Mutating a minibinder against a cystatin domain-containing protein from Mirini

Target sequence: MFRFFVLAFALVAATNAINLDAIKPIAGGLMKGTVAQEKLQSVLAQANSDEKVKSIDNVKMQVVAGIRFIVDFTTQEDKQCTAIWVDAPWKNPKIQNVSVSCK

Starting binder sequence: MKKEFREFLERFVRRFARVLKEAKKGKGSPEDLERLFSELADALKENGFSDEKIEKFFSLLAEFAKKYDGDGEEEAEKFYKAFLKLAEQ

Structure prediction before any mutation:
């Protein structure tokens, strides 16, 4: 058990300790992710957003208490938007803290 | 704590560490992370943990992912022991 911990830790931790723009290490770093367009549309509906998704342009995930999703998408009206939420699988609703911002 | 649940937690910790390692290489599987977290939440609920207690488990995962620097076998051991101790309370 302990040896697997050490191997995993050695590979993940190094990136955040040296980056002075992040003077304090931040959680987990961002990971590339995916999300179904229907899932994103349902998240927008939960936030009372009328935006209609045309395409998903970028998906990042981050370990927090749950998984934070950071999703750049383009609307049917060609607006550039970002949706941010936390998937907390033990909560109801599981999708928490939805933020939608369009340029 | 039941033997099967302890074994699940040990496997979970190993799988989570692997996902973090692969994510640093840019080779992570986000679907694996979602599945692992869903499995943990389900296992904790099945074993009678409250939502408040379950949030503490997930907060420990976040602290581990945030604070470890890759050089400490002792830090890894502290995290695992804290995780199991939380399960025994």

Every structure and binding outcome here comes from computation rather than experiment.

1. The predicted affinity with F16M trails that of the starting design, so the mutation is dropped. In helix 1 of the binder, F16 rests against the target's V63. Methionine finds no lasting partner, and the binder settles differently. Both side chains are hydrophobic, so the difference may lie in shape, with a broad, rigid ring covering the valine better than a flexible chain.

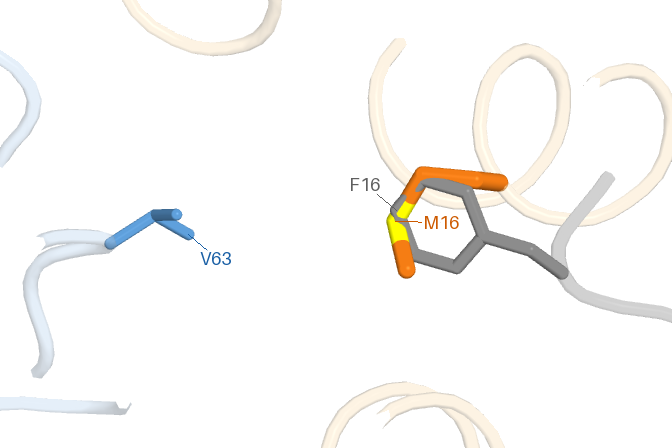
F16M near the target's V63, with the old side chain in gray, the new one in orange and target residues in blue. Each close-up shows one of several predicted models, with close polar atoms joined by dashes; the text follows the consensus of the predictions, so the two can differ.

2. For G70A, predicted affinity is essentially flat, and the starting design stays. This loop glycine only grazes the target's F9 and A13, and alanine makes no persistent contact. The binder moves, parting its E73 from the target's V6 and its Y80 from the target's F2. Those contacts with the target's N-terminal stretch appear to be worth little.

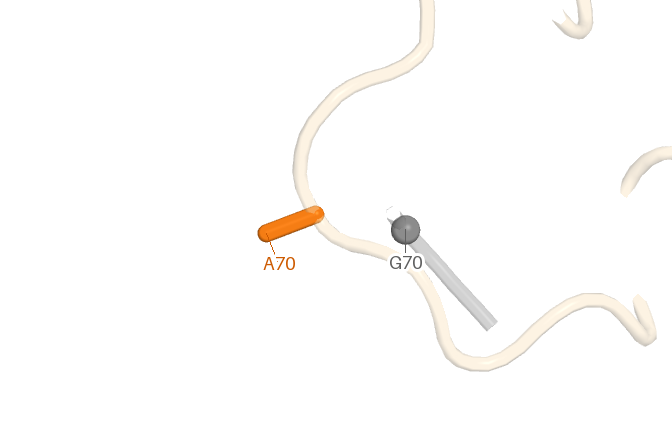
G70A, with the old binder laid onto the new pose and no target residue near enough to draw.

3. Modelled with the target, the L20V variant seems no different as a binder and is not kept. L20, in helix 1, lies against the target's V12, a contact the shorter valine does not hold. As the binder repositions, its F16, E73 and Y80 leave the target's V63, V6 and F2, respectively. Since the F16 contact can go without a penalty here, its loss may not be the whole explanation for trial 1.

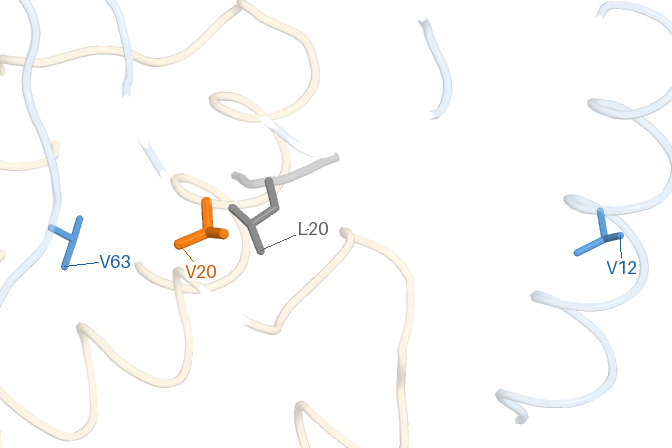
L20V, shown with the target's V12 and V63.

4. The Y68V mutant should bind much as the starting design does, and it is set aside. The binder's loop tyrosine leans on the target's F9 and V12, whereas valine has no stable partner in the altered pose. Giving up an aromatic ring against hydrophobic side chains would often be costly, so this again suggests that the N-terminal stretch contributes little.

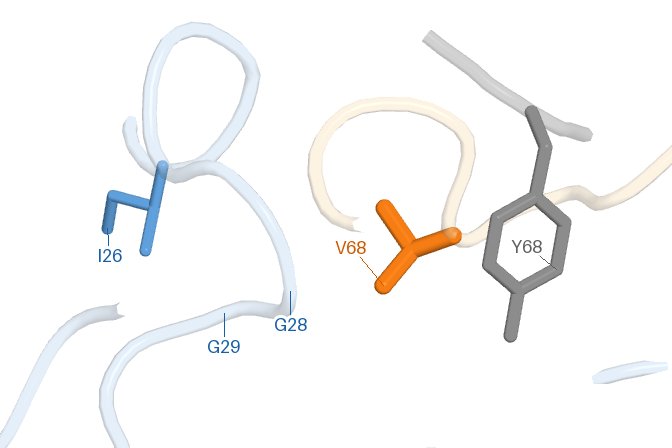
Y68V, with the old binder laid onto the new pose and the target's I26, G28 and G29 drawn.

5. With F16R, predicted affinity falls far below that of the starting design, and phenylalanine stays. Arginine loses the contact with the target's V63, and the complex rearranges. The binder's V13 picks up the target's L7, but its A23, A65 and E73 come away from M31, V63 and V6. Taken with F16M, this suggests that the position prefers an aromatic ring, and that a charge suits the nonpolar surroundings even less than methionine does.

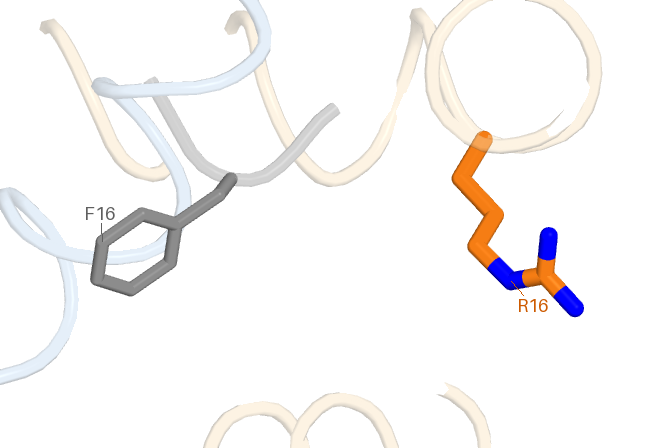
F16R, with the old binder laid onto the new pose and no target residue within drawing range.

6. Predicted affinity is sharply down for A41M, which is discarded. A41, in helix 2, sits against P89 and W90 in a loop of the target. Methionine still touches both, but the binder is displaced and its K45 no longer lies along W90. The likely reason is crowding: a methyl group lets the helix approach this loop closely, while a longer side chain pushes it out of position.

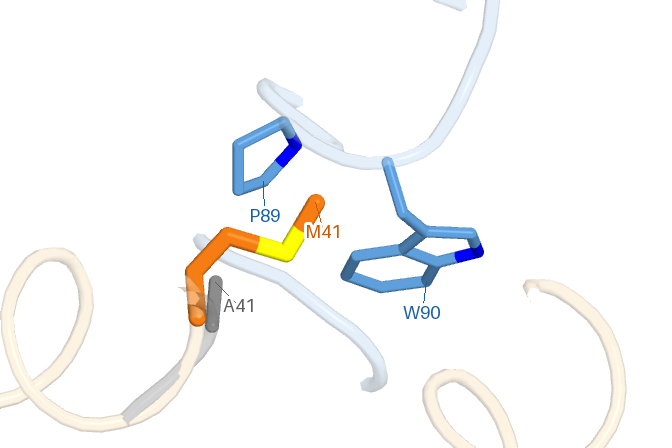
A41M beside the target's P89 and W90, with the old binder laid onto the new pose.

7. In the modelled complex, Y80R looks like a stronger binder, and it becomes the best design so far. Y80, in helix 4, nestles against the target's F2 and F5. Arginine has no consistent contact, the binder reorients, and its E73 leaves the target's V6. These losses do not explain the gain. Releasing the N-terminal stretch might let the rest of the binder seat better, though other trials have loosened that grip without benefit.

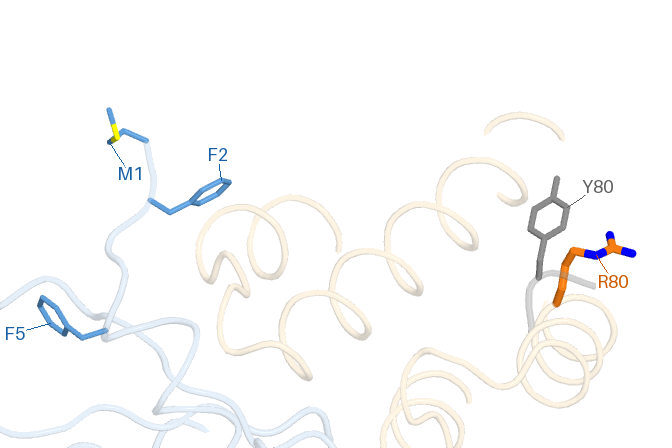
Y80R, shown with the target's M1, F2 and F5.

8. The E34L mutant is expected to bind less tightly than the best design so far, so only Y80R goes forward. E34, in helix 2, lies against the target's F69. Leucine keeps that contact and adds the target's I67, which looks a reasonable match, but the binder's F58 loses the target's P89. The branched side chain may improve the local packing at the expense of the fit along the P89 loop.

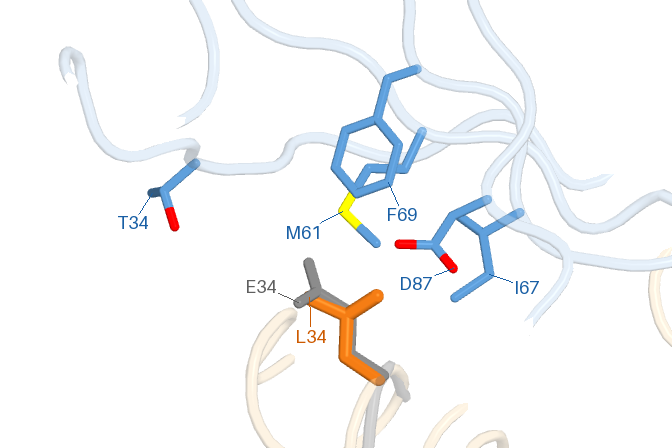
E34L among the target's T34, M61, I67, F69 and D87.

9. The affinity predicted for K67N roughly equals that of the best design so far, and the mutation is not adopted. Neither lysine nor asparagine at this helix 3 position engages the target in a sustained way. Removing the charge and shortening the side chain therefore leaves little for the target to sense.

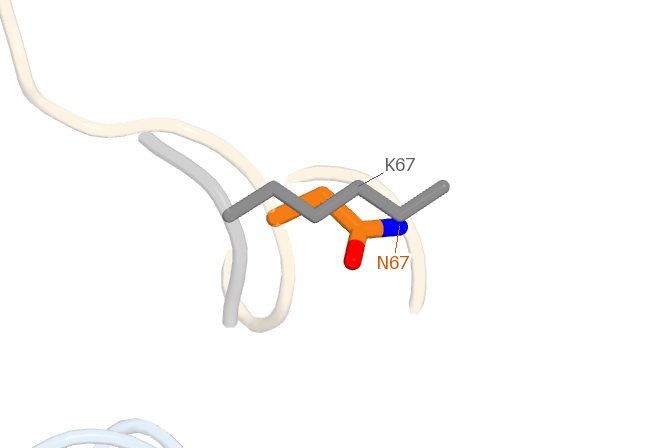
K67N, with no target residue close enough to appear.

10. For K66N, computed affinity is about level, and lysine is retained. In the best design so far, this helix 3 residue only brushes the target's G28, and asparagine is similarly tentative with A27 and G28. Elsewhere, the binder's K24 gains a contact with the target's I26. These small adjustments at the rim of the interface seem to carry little weight.

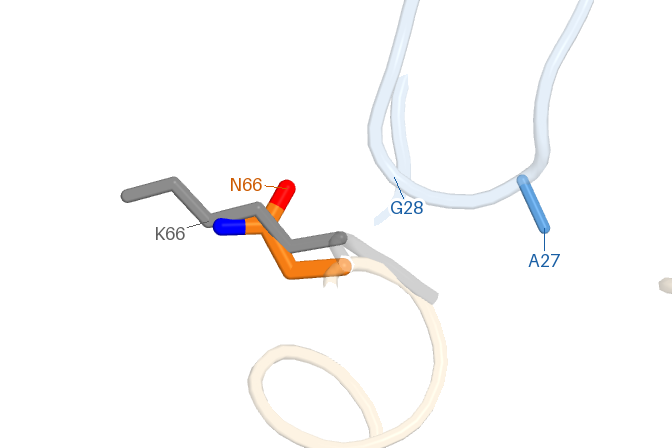
K66N next to the target's A27 and G28.

11. The K24Y variant, as modelled, binds about as well as the best design so far and is left behind. At the end of helix 1, lysine just skims the target's P25, while tyrosine settles against F9, P25 and I26. The binder also moves, and its F16 loses the target's V63. The new packing may offset that loss, or neither may matter much in this pose.

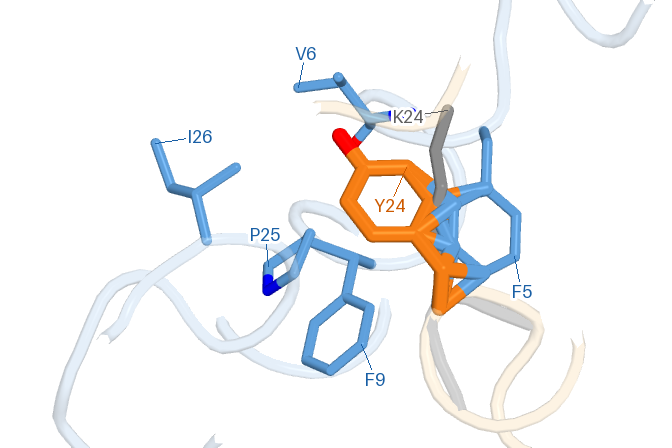
K24Y with the target's F5, V6, F9, P25 and I26, the old binder laid onto the new pose.

12. The L61G mutant should hold the target about as tightly as the best design so far, and it is not carried forward. Leucine in helix 3 makes only glancing contact with the target's V63, as does glycine, so the side chain apparently adds little to the interface. Glycine generally destabilizes helices, however, and an unchanged binding prediction does not show that the fold is as stable.

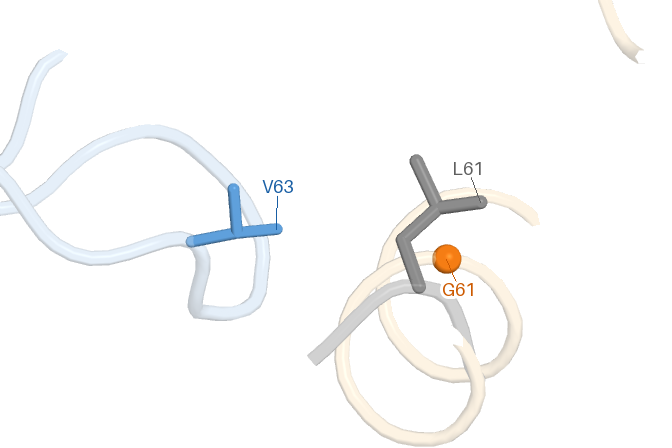
L61G near the target's V63.

13. With D51Q, predicted affinity matches that of the best design so far, near enough, and aspartate stays. D51, in helix 3, rests on the target's W90. The longer, neutral glutamine instead makes a hydrogen bond to that residue's backbone. One way of engaging W90 seems about as good as the other, perhaps because an exposed hydrogen bond has to compete with water.

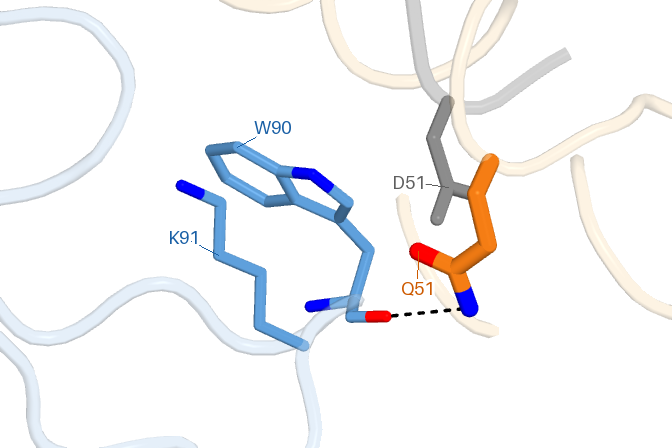
D51Q beside the target's W90 and K91.

14. Predicted affinity is up for P30S, which joins Y80R in the best design so far. Near the start of helix 2, proline sits against the target's G33 and M61. Serine hydrogen-bonds to the backbone of the target's T34 and fits against T34 and F69. The binder's L33 trades the target's M31 for M61, and its E34 ends up near the target's like-charged D87. Unlike proline, serine can donate hydrogen bonds, and the new anchor and repacking plausibly outweigh that repulsion.

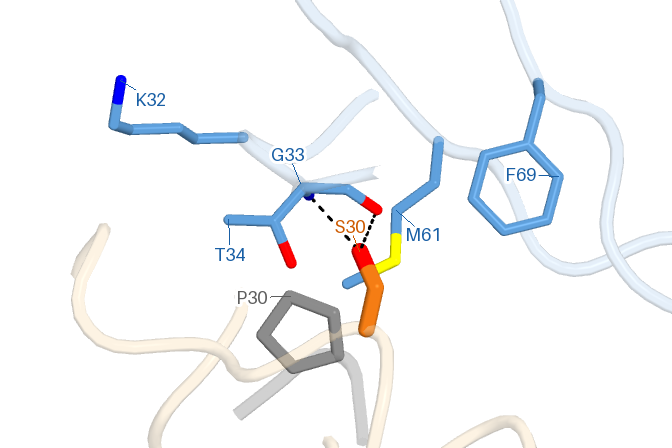
P30S with the target's K32, G33, T34, M61 and F69.

15. Modelled in the complex, the K3E variant appears no stronger or weaker, and it is passed over. The position lies at the start of helix 1, where neither side chain maintains contact with the target. Even a charge reversal goes unnoticed, as one might expect away from the binding surface.

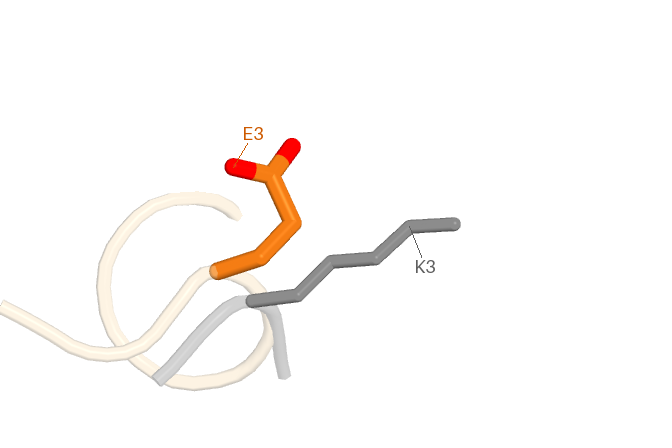
K3E, with no target residue near enough to show.

16. The F37Y mutant is predicted to bind more weakly than the best design so far and is rejected. F37, in helix 2, covers the target's V63, G66 and I67, and tyrosine holds G66 and I67 but loses V63. The binder's D51 and F58 also leave the target's W90 and P89, respectively. New salt bridges, from the binder's E34 to the target's K39 and from its E55 to K91, do not make up the difference. The added hydroxyl probably fits poorly in this close, nonpolar patch.

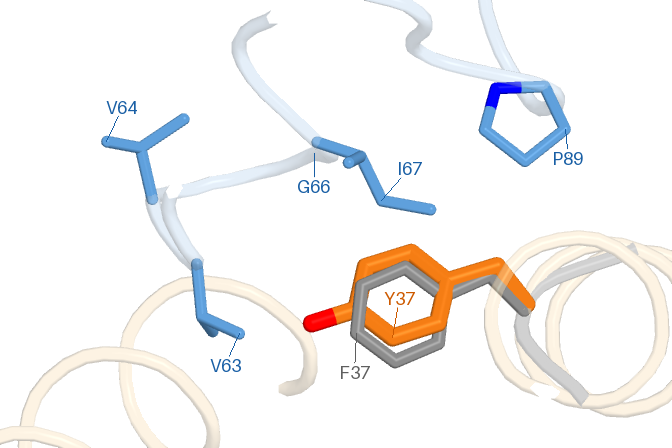
F37Y among the target's V63, V64, G66, I67 and P89.

The best design overall carries P30S and Y80R. It is predicted to bind far better than the starting design, and its interface is modelled with confidence.

Final binder sequence: MKKEFREFLERFVRRFARVLKEAKKGKGSSEDLERLFSELADALKENGFSDEKIEKFFSLLAEFAKKYDGDGEEEAEKFRKAFLKLAEQ

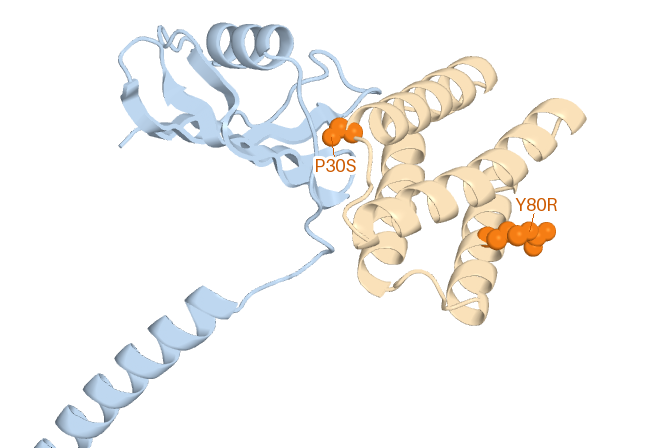
The whole final complex, with the target in pale blue, the binder in pale orange and the side chains of S30 and R80 as orange spheres.

The predictions favor a binder that covers the target's hydrophobic surface from M61 to F69 and cradles its P89 and W90. On the binder, L33, F37, A62 and A65 meet the first surface, along with F16, while A41, I54 and F58 meet the second. K45, D51 and E55 also surround W90, with K45 hydrogen-bonded to its backbone, and L20, A23 and K24 gather around the target's M31.

Among the residues tried, the predictions prefer phenylalanine at binder positions 16 and 37, a small alanine at 41, and a serine at 30 that can hydrogen-bond to the backbone of the target's T34. Glutamate at 34 does better than leucine, a comparison made before P30S was added. Arginine is preferred to tyrosine at 80, though it has no lasting contact, and the final interface does without the target's N-terminal stretch.

What the predictions argue against is charge or a flexible chain at binder position 16, bulk at 41 and a hydroxyl on the ring at 37. Extra hydrophobic contacts or salt bridges are not expected to help when they come at the cost of the fit around the target's V63, P89 and W90.